The target is a glutaredoxin domain-containing protein from the Ascaridoidea, a group of roundworms.

Target sequence: MYLFSYLDGEREKFLLELNKRLASLINQSRLMIFIKGEPDAPKCGFTRQLLELLKDLKADFSSFDILSDESVRQGLKEYSKWPTYPQIYLDGELLGGLDVFREEISDKSFVEKLPKISS

The binder is a 64-residue helical minibinder that starts as: GRTPHGRQLRRRLRELLGAGRREDAARALEAALRAARSERERREVRLLKREALRDDDQDDRANQ

A model of the two together, with the target as the first chain:
């Protein structure tokens, strides 16, 4: 009985701490992406295509390589209620993945709102 | 952009997928496609279907 209560408490603490970390990562910058690989070394075609779009747009973003941390990879799926990567966040709000992002950037007013790299 | 139809569908999908109800999510997407009243809404539903129902673990291998 006490063992089950102790283990439930430790799992809840772990999930709380993980969720705090996920929220912090999501808000690391205005445009935050969760991808497979690094901006200079993508490890998935969806990630590569997203990075090319962001480069063409001169977008200012931060990234997290979900292949580097399985707790983040699986935990963010639960946290966001979205099962796939890449995941793209603008101002703390999940936009979607690559296909949704491609659709959004066809709208000039959306593109104008994106943070840009200083020239 | 997003339509009101697409925003509501996205919330329902997140609820179903978060509960592990992948087949229910697929049915909700098909119903939303039938209920769409514009090509913009149908396109939005198709994009959500493609993204939400991918097998994330298998996509790594397919796109290298």
């Amino acid at each position: 009985m006490y063992l089950f209560s102790y283990l439930d408490g430790e799992r809840e603490k772990f999930l709380l701490e993980l969720n705090k970390r996920l929220a912090s990562l999501i808000n690391q910058s205005r445009l935050m992406i969760f991808i497979k690989g690094e901006p200079d070394a993508p490890k998935c075609g969806f990630t590569r295509q997203l990075l090319e779009l962001l480069k063409d747009l001169k977008a200012d973003f931060s990234s997290f390589d979900i292949l580097s941390d399985e707790s983040v990879r699986q935990g963010l799926k639960e946290y966001s209620k979205w099962p796939t990567y890449p995941q793209i966040y603008l101002d703390g709000e999940l936009l979607g993945g690559l296909d949704v992002f491609r659709e959004e950037i066809s709208d000039k007013s959306f593109v104008e709102k994106l943070p840009k790299i200083s020239s | 952009g997003r339509t009101p139809h697409g925003r509501q569908l996205r919330r329902r999908l997140r609820e179903l997928l978060g509960a592990g109800r992948r087949e229910d999510a697929a049915r909700a997407l098909e119903a939303a496609l039938r209920a769409a009243r514009s090509e913009r809404e149908r396109r939005e539903v198709r994009l959500l279907k493609r993204e939400a129902l991918r097998d994330d673990d298998q996509d790594d291998r397919a796109n290298q």

The site on the target includes a loop carrying W82, P83, T84 and Y85, a short strand from L94 to G96, and a helix in which V100 lies among the acidic D99, E103 and E104. All structures and binding effects described here are computed predictions, not laboratory measurements. Each variant is compared with the parent sequence, the best design so far, and replacements are always in the binder.

The first variant is R43E/D60S, in helices 3 and 4. The starting design has no reliable placement on the target, so neither original residue has known contacts. The variant ranks worse. Its own placement is also uncertain, leaving the decline unexplained.

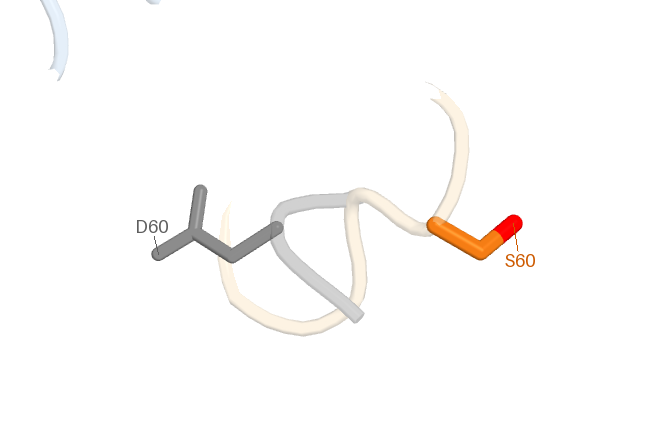
D60S, with the old binder overlaid on the new pose, the old side chain gray and the new orange; target residues, otherwise blue, are too distant to appear. Each close-up shows one of several predicted models, with close polar atoms joined by dashes; a bond that most other predictions lack is treated as absent in the text.

L48M/D60L alters the same two helices of the unplaced parent. It scores below the parent sequence and offers no dependable interface to interpret.

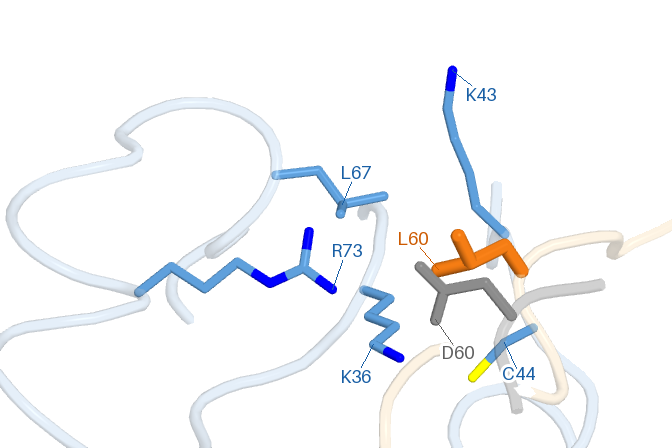
D60L with target K36, K43, C44, L67 and R73.

L47R exchanges a helix 3 leucine, its contacts likewise unknown, for a long, positively charged side chain. The ranking is worse, and the binder's position remains unresolved.

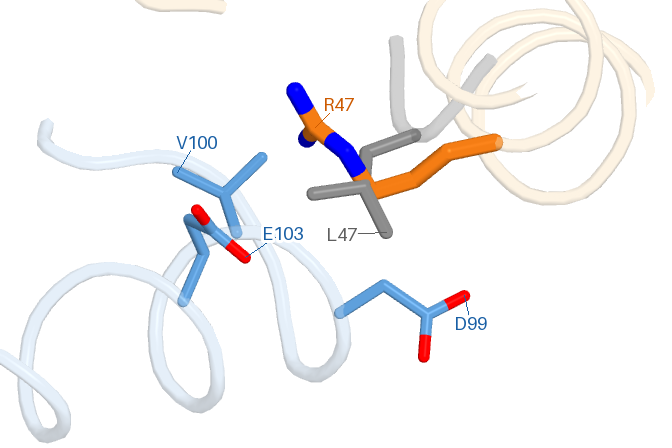
L47R beside target D99, V100 and E103.

L47A trims the same leucine to a methyl group. This variant ranks far better and becomes the parent sequence. The binder now takes a well-defined position, with A47 against target D99 and V100. A small side chain probably lets helix 3 approach the target helix more closely than leucine or arginine allows.

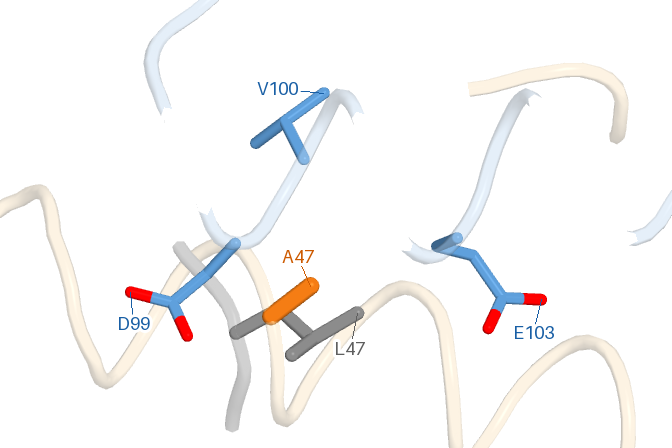
L47A beside target D99, V100 and E103.

R43N/D56W replaces two charged residues. Binder R43 forms a salt bridge with target E103, while D56, in helix 4, pairs with target K36, R73 and K77 and also contacts target P83 and Y85. The variant scores far below the parent. It has no reliable placement, plausibly because these charge pairs are gone, though the two effects cannot be separated.

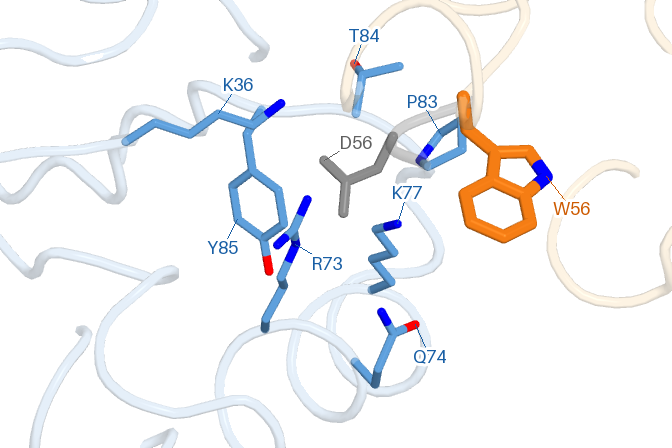
D56W with target residues including K36, R73, K77 and Y85.

E51F/R54F introduces two phenylalanines. Binder E51, in helix 3, hydrogen-bonds to target W82 and to the target backbone from G97 to V100, and the loop residue R54 rests on target F46 and T84. The result ranks far worse, and the complex is no longer well defined. A carboxylate suits the exposed backbone NH groups at the start of a helix, which phenylalanine cannot satisfy. That is a likely cause, although R54F may contribute.

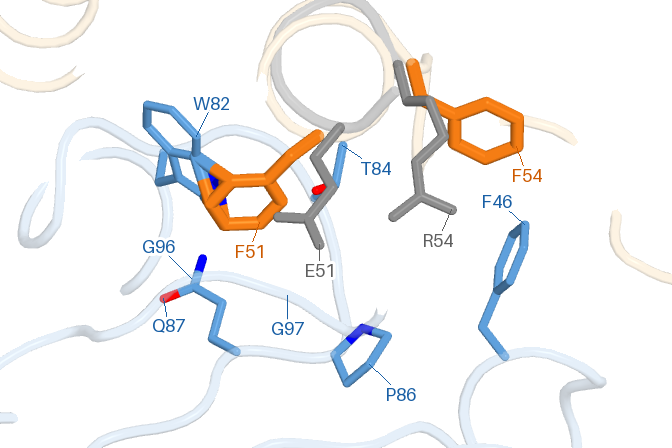
E51F/R54F with target residues including F46, W82, T84 and G97.

In L48F/N63L, the helix 3 leucine being replaced lies against target W82 and V100, whereas N63, in the binder's tail, only grazes target C44. This pair scores far below the parent. F48 keeps the same partners and L63 makes glancing contacts, but binder L17 leaves target W82 and binder R10 loses its hydrogen bond to target L94. The larger ring may displace helix 1, though it is not tested alone.

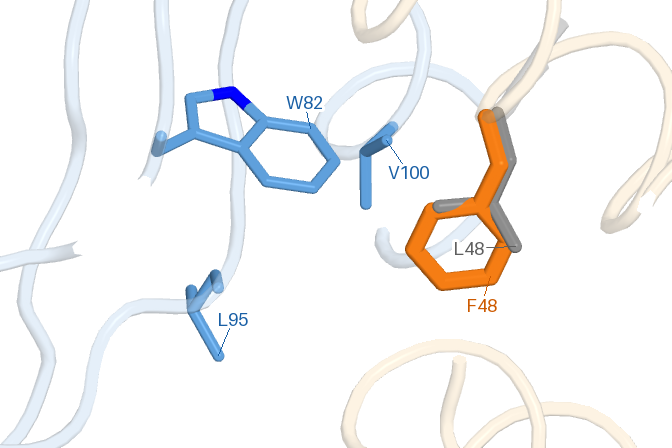
L48F with target W82, L95 and V100.

D56I changes only the aspartate that pairs with target K36, R73 and K77. It ranks far worse. As with the tryptophan variant, the binder has no settled position, suggesting that this parent tolerates a bulky nonpolar group poorly beside that basic patch.

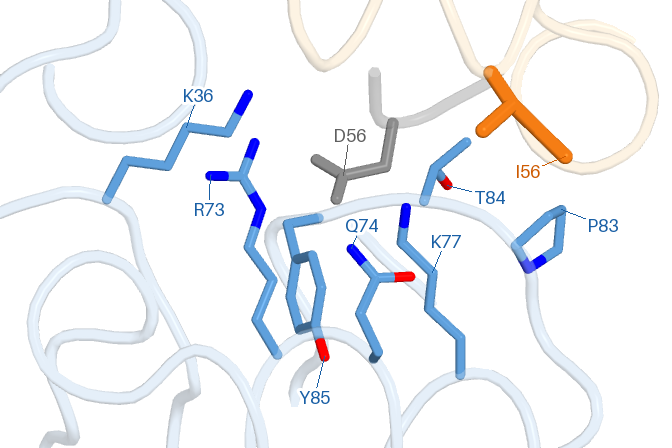
D56I with target residues including K36, R73, K77 and Y85.

G18Q adds a side chain in helix 1, where glycine just brushes target K81. The variant falls far below the parent and cannot be placed reliably. There may be too little room for glutamine, or glycine may favor the turn at the helix end.

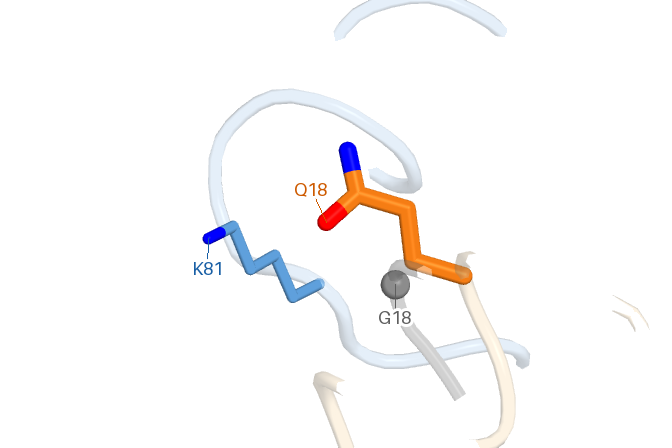
G18Q near target K81.

R14Q/Q64D alters helix 1 and the C terminus. Binder R14 hydrogen-bonds to the backbone of target S80 and leans on target W82, while Q64 scarcely reaches target G45. The ranking is essentially unchanged, so the parent stays. Q14 preserves both interactions, which suggests that charge is dispensable there, and a new salt bridge from D64 to target R48 brings no evident gain.

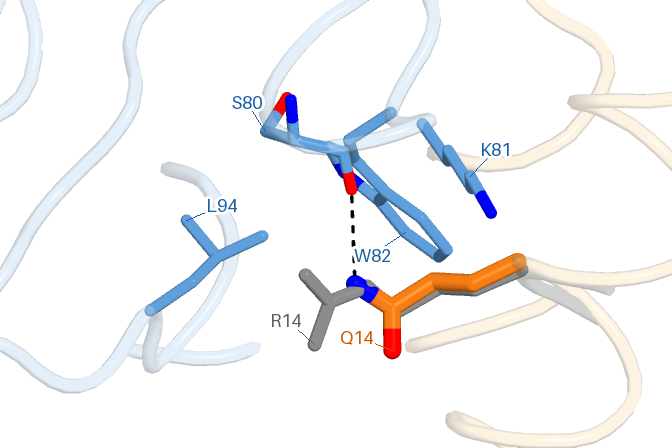
R14Q with target S80, K81, W82 and L94.

L29V/E51D shortens both a helix 2 residue with no persistent target contact and the glutamate that holds the target backbone from G97 to V100. It scores above the parent, and both replacements are carried forward. D51 retains those backbone hydrogen bonds, loses the one to target W82, and bonds through its own backbone to target T84. The shorter acid may draw helix 3 closer, but V29 could instead help through the binder's own packing.

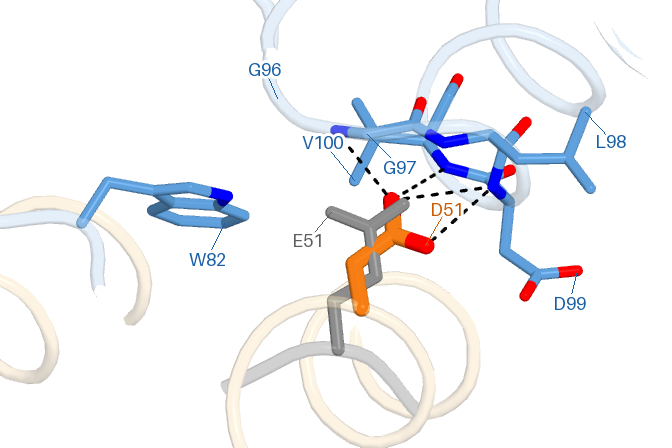
E51D with target W82 and G96 through V100.

R2L/D56P removes two charges. Near the N terminus, binder R2 pairs with target D107; binder D56 now pairs with target K36 and R73 and contacts target T84 and Y85. The variant ranks better and becomes the parent sequence. L2 settles against target V100 and E104, and the backbone of binder G1 hydrogen-bonds to target E104 and D107, while P56 has no lasting contact. The new N-terminal anchor may outweigh the lost salt bridges, and proline may avoid the basic patch more easily than isoleucine or tryptophan does in the earlier parent. Neither replacement can be credited alone.

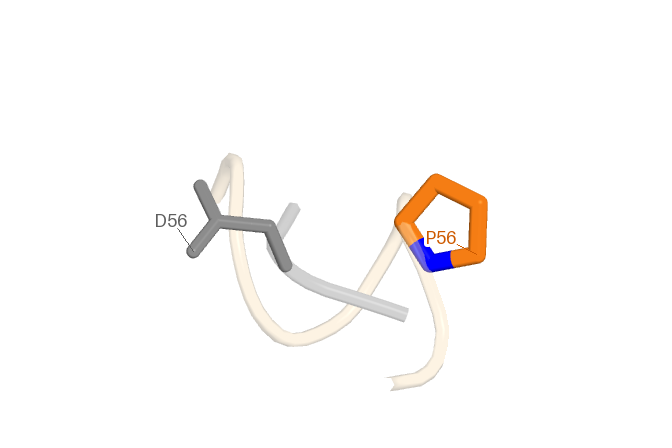
D56P, with the old binder overlaid on the new pose and no target residue near enough to show.

R10P/R50K replaces two arginines. In helix 1, R10 hydrogen-bonds to the backbone of target L95 and pairs with target E104; in helix 3, R50 pairs with target D99. The outcome is a far worse ranking. P10 does not engage the target, K50 touches target D99 without a salt bridge, and binder G1 loses its hydrogen bonds. Proline lacks a backbone NH and probably disrupts helix 1, although R50K may add to the cost.

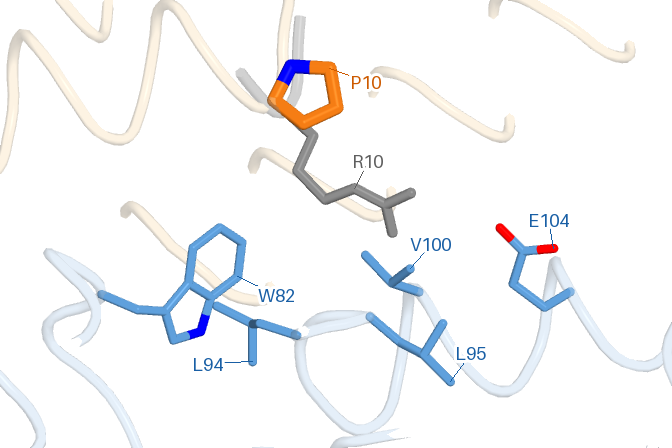
R10P with target W82, L94, L95, V100 and E104.

D51E/N63A lengthens the acid facing target G97 to V100 and removes the asparagine that skims target C44. It scores level with the parent and is not kept. E51 bonds to the same stretch of backbone, and A63 makes no consistent contact. Either acid seems to serve, which cautions against attributing the earlier gain to E51D alone.

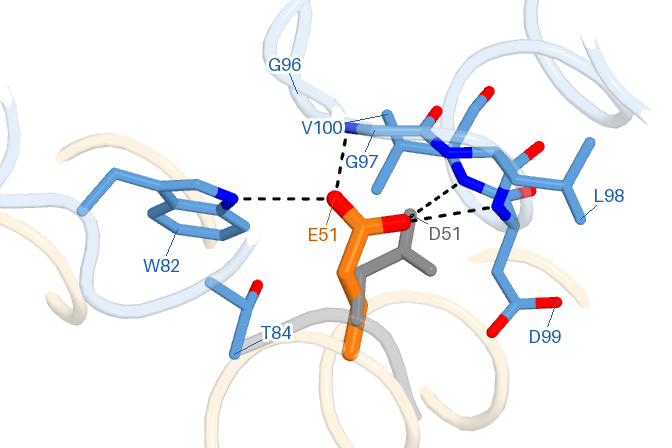
D51E with target W82, T84 and G96 through V100.

R10M/A52F replaces the arginine that contacts target L95 and E104, along with a helix 3 alanine lying on target W82. The two designs rank alike, and the parent stands. M10 meets target W82, L94 and L95, while F52 reaches target W82 and P83. Added nonpolar packing may offset the lost polar bonds, which also suggests that R10P/R50K suffers from more than the absence of R10.

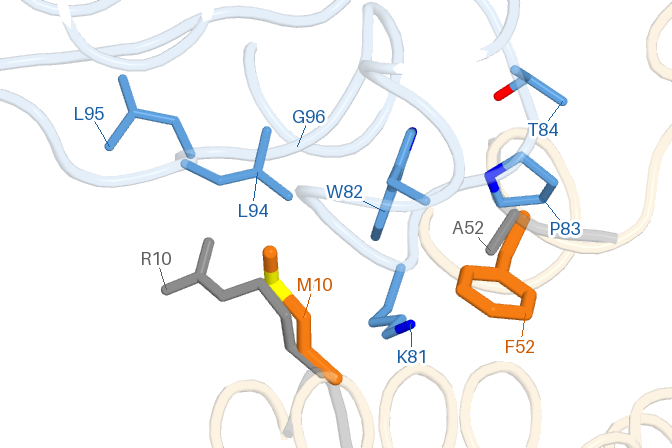
R10M/A52F with target residues including W82, P83, L94 and L95.

A32Y/R46L changes positions in helices 2 and 3 that have no regular contact with the target. The ranking holds steady, leaving the parent in place. Neither new residue engages the target, the likely reason for the indifference.

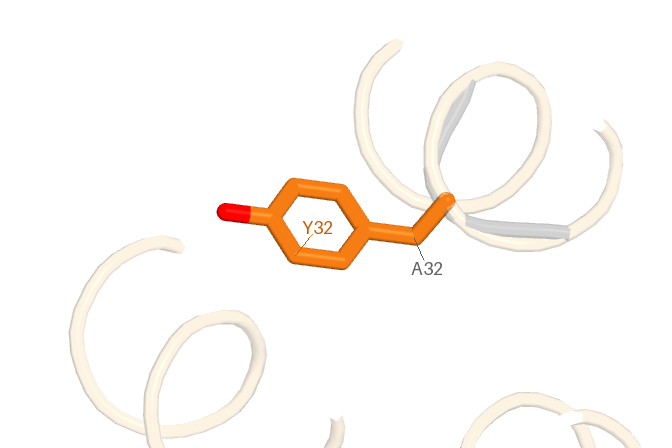
A32Y, with no target residue within drawing range.

N63D puts a charge on the tail residue that lightly touches target C44. It ranks about the same and is not adopted. D63 sits more fully against that cysteine and binder D60 pairs with target R73, but these peripheral contacts appear to matter little.

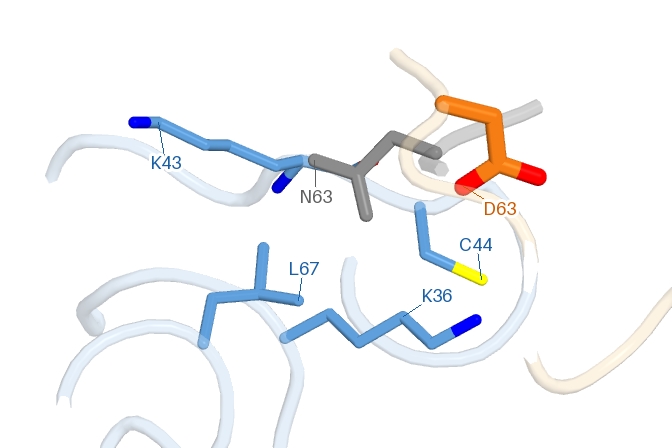
N63D with target K36, K43, C44 and L67.

In R54Y/D59L, the outgoing arginine lies on target F46 and T84 and hydrogen-bonds to the backbone of target Y85; binder D59, in helix 4, only skirts target K36, T84 and Y85. The variant scores on a par with the parent, which is retained. Y54 merely grazes target T84, and L59 has no stable contact. Neighbors may compensate, since binder P56 now meets target F46 and binder D57 pairs with target K36 and R73.

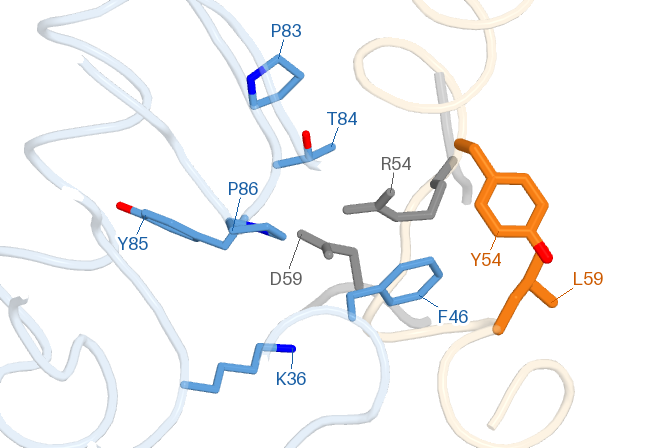
R54Y/D59L with target residues including K36, F46, T84 and Y85.

The best design overall carries R2L/L29V/L47A/E51D/D56P and ranks far better than the start, with a confidently predicted interface. Its sequence is: GLTPHGRQLRRRLRELLGAGRREDAARAVEAALRAARSERERREVRALKRDALRDPDQDDRANQ

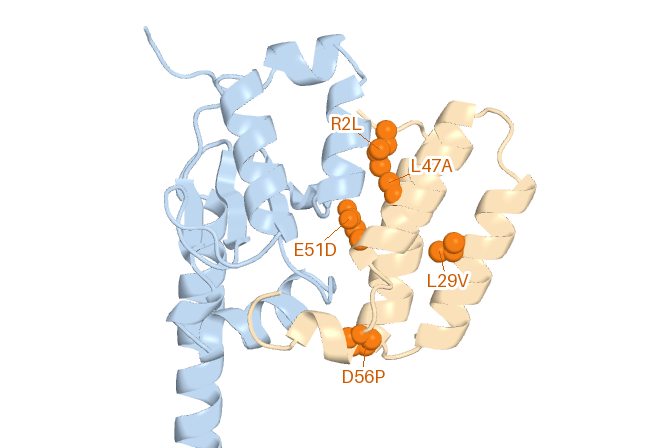
The final complex, with the target pale blue, the binder pale orange and side chains that differ from the start as orange spheres.

The predictions favor an interface centered on binder helix 3. Position 47 should be small, as alanine is, against target D99 and V100; this is the clearest gain from a single replacement. Position 51 is best served by aspartate or glutamate, accepting hydrogen bonds from the target backbone at G97 to V100, and leucine at 48 fits against target W82 and V100. Around this core, binder R43 and R50 complement target E103 and D99, and a leucine at position 2 accompanies a docked N terminus. Other binder positions appear more permissive, taking arginine or methionine at 10, arginine or glutamine at 14, alanine or phenylalanine at 52, and arginine or tyrosine at 54.

The predictions disfavor a large residue at binder position 47, glutamine in place of G18, and bulky nonpolar groups at 56 when it faces the target's basic patch. Phenylalanine at 48 or 51 and proline at 10 are also best avoided, although that evidence comes from paired replacements.